Interviewer: What is the target, and where does the binder sit?

Designer: It is a DUF6919 domain-containing protein from Streptomyces, possibly just one domain. The site combines a loop near its N-terminus, the following helix, a strand, and a later loop and helix. All structures and outcomes here come from computer prediction, with none measured in an assay.

Interviewer: The target sequence is MEDRPHPTLTRHTPALAAANRAGFLVMAAQASLANGPLQLKAAVQGFATDPALIRRLVDAAEDAGLTIVLNDHLDAEKGPGDGITVATFDGRETSVFGEALGLDDIQAMWPRLPHAVEAIFPALQITLTNPEFGPSELLWDTLTAAAAVHTAPLS

The starting design, a 68-residue minibinder, is MSKEVKPIDEKVLMLPDEDGKWRLYIYIQLKIRDENGKETIEKKVVDEDGKELSKEEMEKVLEENENQ

Predicted structure:
């Protein structure tokens, strides 16, 4: 069996761009994969402030059966939380999305841009992951649909 | 004996543009193994339209990201 290229995050640029245009600022993302002992879930973590967008994302994620974690910076004062395992190697958990981000974590993303921290600090932190490991378009289809409904005018 | 290319790191970069909007980029590190087994790391950046940036454009984006 010839080695096959791993799925890359760049395949999902249209979904990530749609989310960004709708106001969901995705700061971390992972494509899905199943490759021998390595198993990955598709996952995103990002920030949103618009209540209508937040409601649409959560509703779409629930309807699709995605795993959902919601935090704000105050949750981080209690600790990062457990998060959602998004990577395993030989059944051992190796990566987590959905830990709560505190002020220091957010500042580390933009250490020289305090206005970016000010804008992001009060946002809701939304983590969405596929429910299962392995290749799936579910997350990306869900993001695209939720972003399109939010930005499209009602007729 | 073929050249092999494998992504080893993929990150979203969110940078403000001149209008104060947040622009999306995807930063990729690739491991390239040539036919002699020699491995090198290459970097590339894709913008939100799916366009791979030139080396000069990529270096400007990466410099901007570091200075944020």

Each round changes the template, meaning the best design so far. What does M14S/I26A do to the binder?

Designer: It is predicted to be very harmful. In the starting binder, M14 on the first strand rests against target N20, L25 and M27, with a backbone hydrogen bond to W110. I26 on the second strand covers target L9, T10 and T13. The variant cannot be placed reliably, plausibly because shrinking both side chains removes too much nonpolar surface.

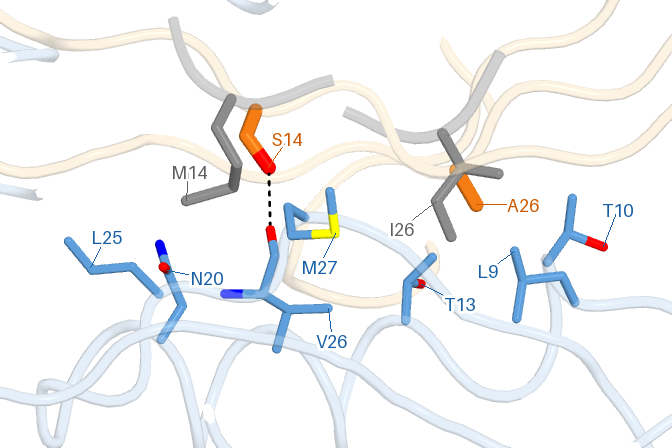
M14S/I26A near target L9, T13, L25 and M27, with old side chains gray, new ones orange and target residues blue. The close-ups each come from a single predicted structure, whose polar contacts are dashed; only those that persist from model to model count as bonds in the text.

Interviewer: How about P7Q/L24I?

Designer: The pair is predicted to be harmless, with no gain. Binder P7 lies against target H6, which glutamine only grazes. On the second strand, isoleucine at 24 keeps leucine's contact with target L16 but loses A17. The starting design remains the template.

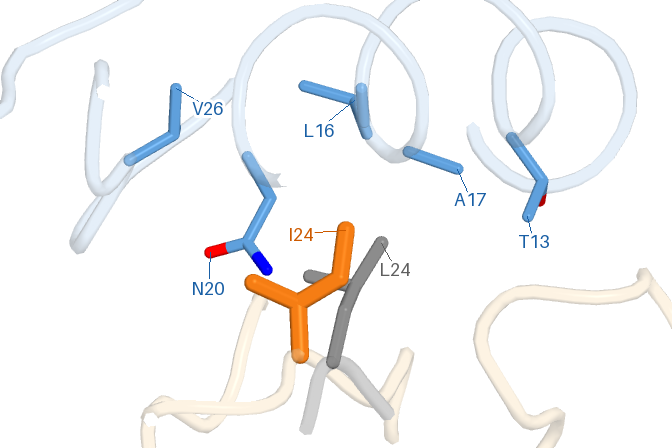
L24I beside target L16, A17 and N20.

Interviewer: And S2P/K44I?

Designer: That is computed to be favorable and becomes the template. Neither position, 2 in a loop or 44 on the third strand, steadily touches the target before or after, and binder M14 even loses its hydrogen bond to target W110. The contacts don't explain the gain.

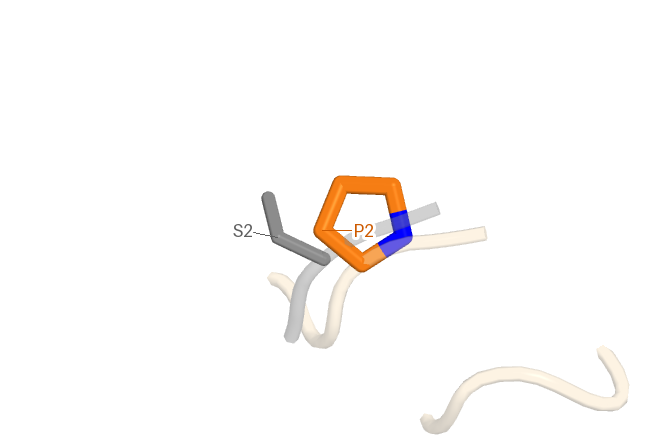
S2P, with no target residue close enough to draw.

Interviewer: What happens with E10S/W22F?

Designer: The design is far less likely to bind, by the model, so the template stays. On the first strand, binder E10 contacts target T8 and L9 and hydrogen-bonds to the L9 backbone, whereas serine only brushes L9. On the second, phenylalanine at 22 loses target M27 but keeps tryptophan's contacts with L25, W110, A116 and I120, and its backbone bond to N20. Either loss could matter.

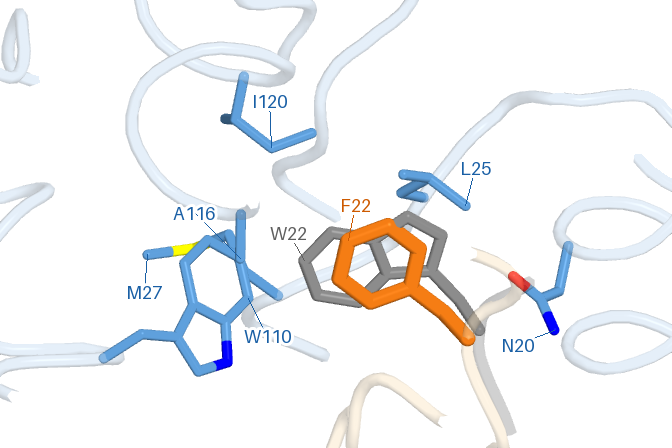
W22F among target L25, M27, W110, A116 and I120.

Interviewer: What about M14L/I28T?

Designer: These replacements are expected to enhance affinity, and both carry forward. Leucine at 14 gives up target N20, keeps L25 and M27, adds V26 and W110, and restores the W110 backbone bond. Position 28, on the second strand, trades target T10 for P7, while binder E48 gains a hydrogen bond to target N20. Leucine may fit its hydrophobic patch well, but its share of the gain is unknown.

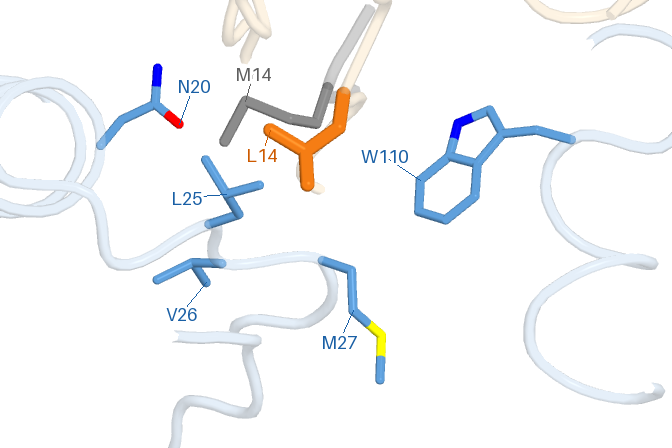
M14L against target L25, V26, M27 and W110.

Interviewer: How does P7V/P16L fare?

Designer: It is predicted to be helpful and gives a new template. Both positions are on the first strand. Binder P7 has no steady partner by now, while valine reaches target P5. Leucine at 16 keeps proline's contact with target L113 but loses A116. Replacing prolines may also favor the strand, since proline lacks a backbone NH for hydrogen bonding.

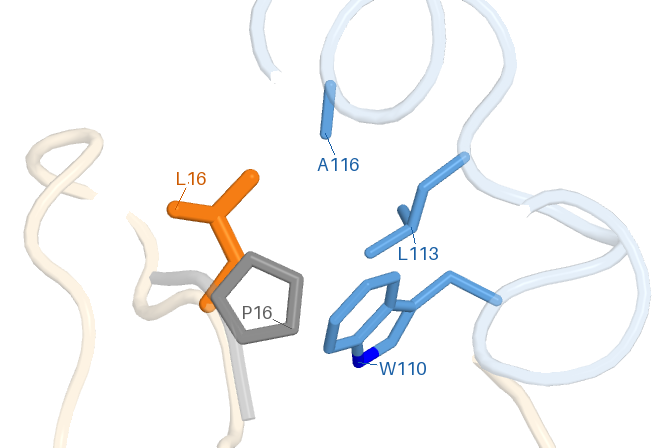
P16L near target W110, L113 and A116.

Interviewer: What do the predictions say about E10R/L14F?

Designer: They expect it to reduce affinity sharply, so neither replacement stays. Arginine at 10 still touches target L9 but loses T8 and the hydrogen bond. Phenylalanine at 14 keeps target L25, V26 and M27 and adds N20, but loses both packing and bonding with W110. With two sites disturbed, the blame can't be divided.

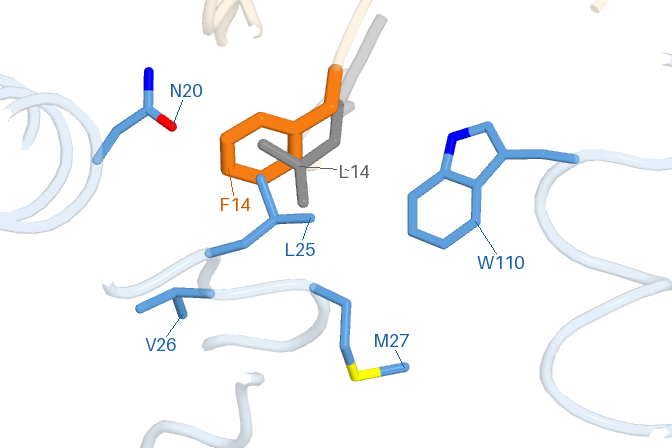
L14F beside target N20, L25, M27 and W110.

Interviewer: And L14F/E48M?

Designer: This is computed to be strongly unfavorable and is dropped. F14 again loses target W110, and binder L16 comes off target L113. Loop position 48 only skims the target helix, as glutamate or methionine. That points tentatively to the ring at 14 as the problem.

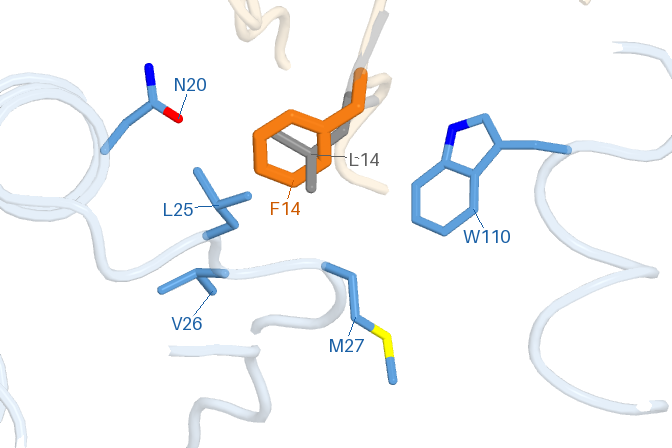
L14F with target L25, V26, M27 and W110.

Interviewer: What comes of L14Y/I26Y?

Designer: By the model, it is much less likely to bind, and the template is unchanged. Binder L14 and I26 both lie snugly against the target, and with tyrosines there, no dependable complex emerges. The large, polar-tipped rings may not fit where compact aliphatic side chains do.

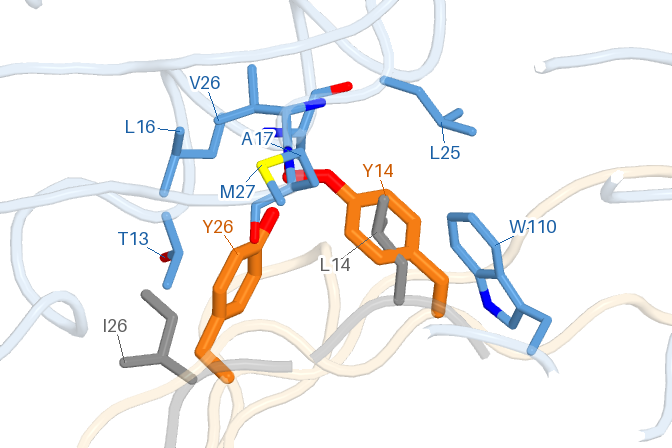
L14Y/I26Y near target T13, L16, L25 and W110.

Interviewer: How about the reversions L14M/I44K?

Designer: Affinity is expected to stay about level, so the template keeps L14 and I44. Methionine contacts target N20 and L25 and retains the W110 backbone bond, while losing packing against V26, M27 and W110. Lysine gives up the contact I44 now makes with target R4. Neither L14 nor I44 looks essential to the earlier gains.

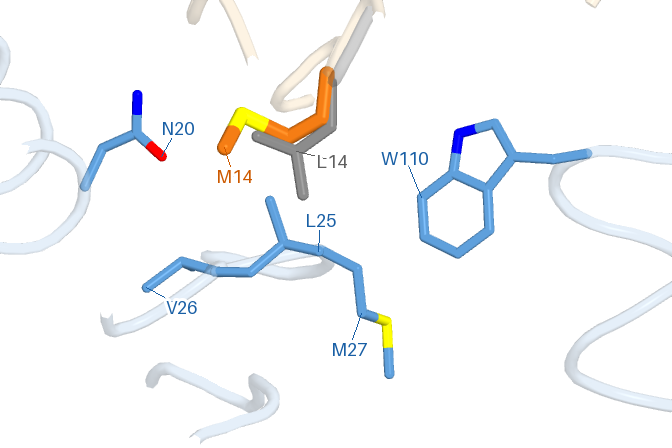
L14M among target N20, L25, M27 and W110.

Interviewer: What does D49K/N67Q do?

Designer: It is computed to be neutral and isn't adopted. Lysine removes the salt bridge from binder loop residue D49 to target R21. In the binder's helix, glutamine hardly reaches target R112, to which N67 hydrogen-bonds. These polar links seem dispensable, perhaps because water competes for them.

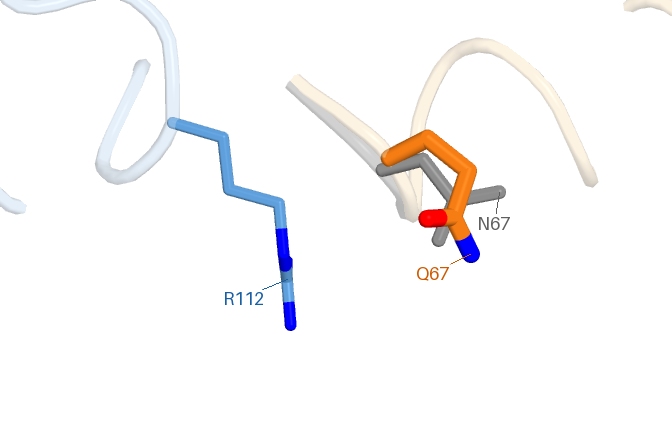
N67Q next to target R112.

Interviewer: And L16M/I44R?

Designer: The design is about as likely to bind, by the model, and the template holds. Methionine at binder 16 swaps target L113 for A116, one nonpolar neighbor for another. Arginine at 44 loses target R4, as lysine does, again without evident cost.

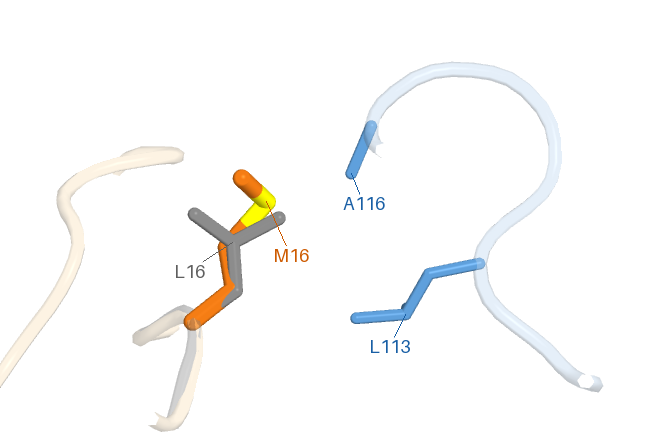
L16M near target L113 and A116.

Interviewer: What is the result for G50T/N67L?

Designer: A large drop in affinity is expected, so it is discarded. Binder G50 sits in a loop just grazing target T13, N67 bonds to target R112, and the variant has no trustworthy placement. Since glutamine at 67 loses that bond harmlessly, I suspect the loop needs glycine's flexibility or small size, though leucine could also be responsible.

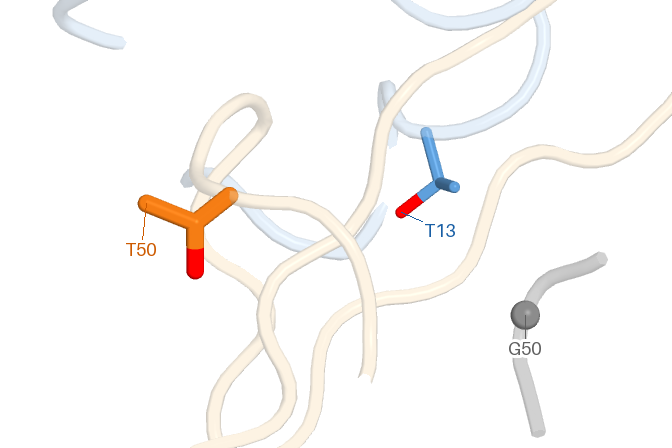
G50T near target T13, with the variant laid onto the earlier design's pose.

Interviewer: What about L14F/E42D?

Designer: It is predicted to be harmful, though less so than the other F14 pairs, and the template stays. Phenylalanine keeps the backbone bond to target W110 and adds N20, but loses packing against M27 and W110. On the third strand, aspartate at 42 removes a close like-charge approach to target E2, which should if anything help. The ring again seems the likelier cause.

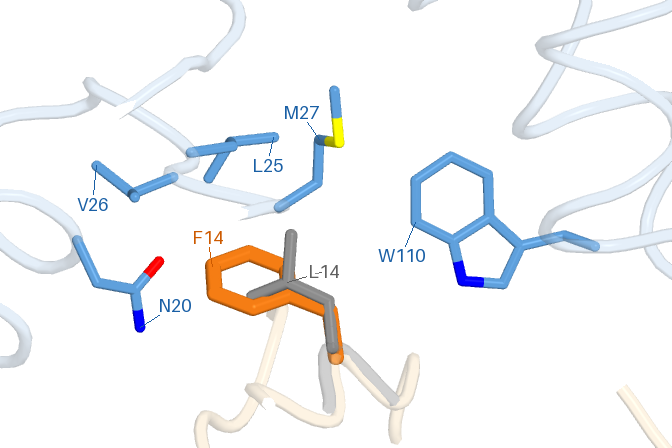
L14F alongside target N20, V26, M27 and W110.

Interviewer: How does I32R/D47S turn out?

Designer: No real change in affinity is predicted, and it isn't carried forward. On the second strand, binder I32 has no steady partner, and arginine only brushes target D3. Loop position 47 grazes target T13 with either side chain. Both seem too peripheral to matter much.

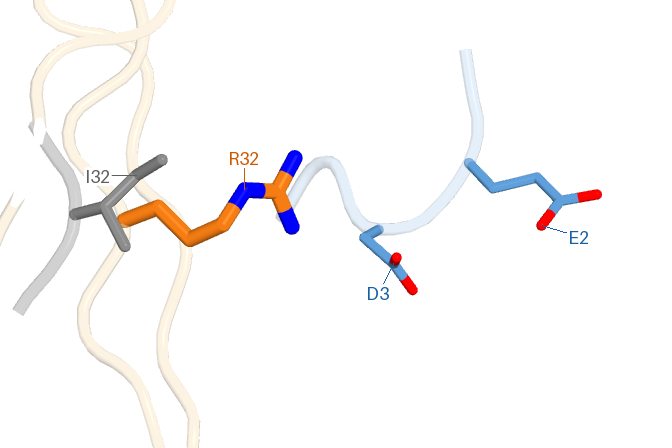
I32R near target E2 and D3.

Interviewer: And E10T/L30T?

Designer: That is predicted to be harmless but no better, leaving the template in place. Threonine at 10 preserves glutamate's contacts with target T8 and L9, including the hydrogen bond, so a negative charge appears unnecessary. At 30, on the second strand, threonine loses leucine's contact with target R4, and binder I26 and V46 lose target T10.

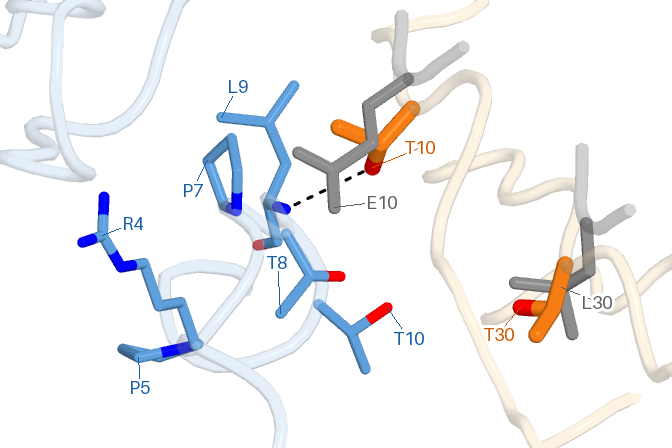
E10T/L30T near target R4, T8, L9 and T10.

Interviewer: Which design is best overall?

Designer: The one carrying S2P/P7V/M14L/P16L/I28T/K44I. It is far more likely to bind than the starting design, by the model, and its interface is confidently predicted.

Its sequence is MPKEVKVIDEKVLLLLDEDGKWRLYIYTQLKIRDENGKETIEKIVVDEDGKELSKEEMEKVLEENENQ

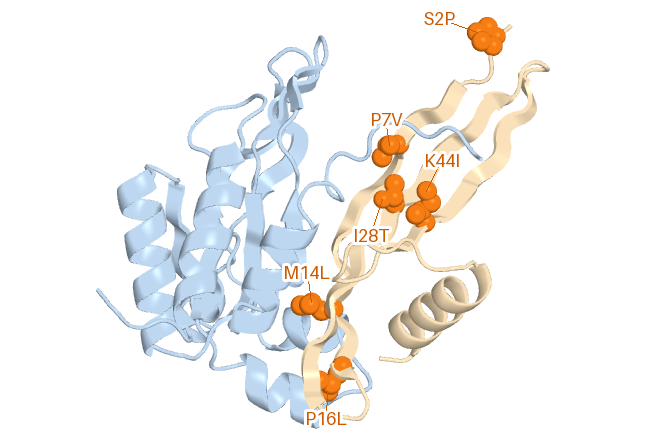
The final complex, with the target pale blue, the binder pale orange and side chains that differ from the start as orange spheres.

Interviewer: So what does this target want from a binder?

Designer: The predictions favor a largely hydrophobic face on the binder's first two strands, though paired replacements make every single-position lesson an inference. Position 14, facing target L25, V26, M27 and W110, suits leucine or methionine. Position 10 suits glutamate or threonine, both of which contact target T8 and bond to the L9 backbone.

Around these, the favored design keeps W22 against target L25, W110, A116 and I120, and I26 across L9, T10 and T13. Leucine or isoleucine at 24 meets target L16, valine at 7 meets P5, and leucine or methionine at 16 meets L113 or A116. The salt bridge to target R21 and the packing against R4 appear optional.

The predictions argue against aromatic rings at 14, and against shrinking or enlarging 14 and 26 together. They also counsel caution with serine or arginine at 10, phenylalanine at 22, and threonine at 50 combined with leucine at 67.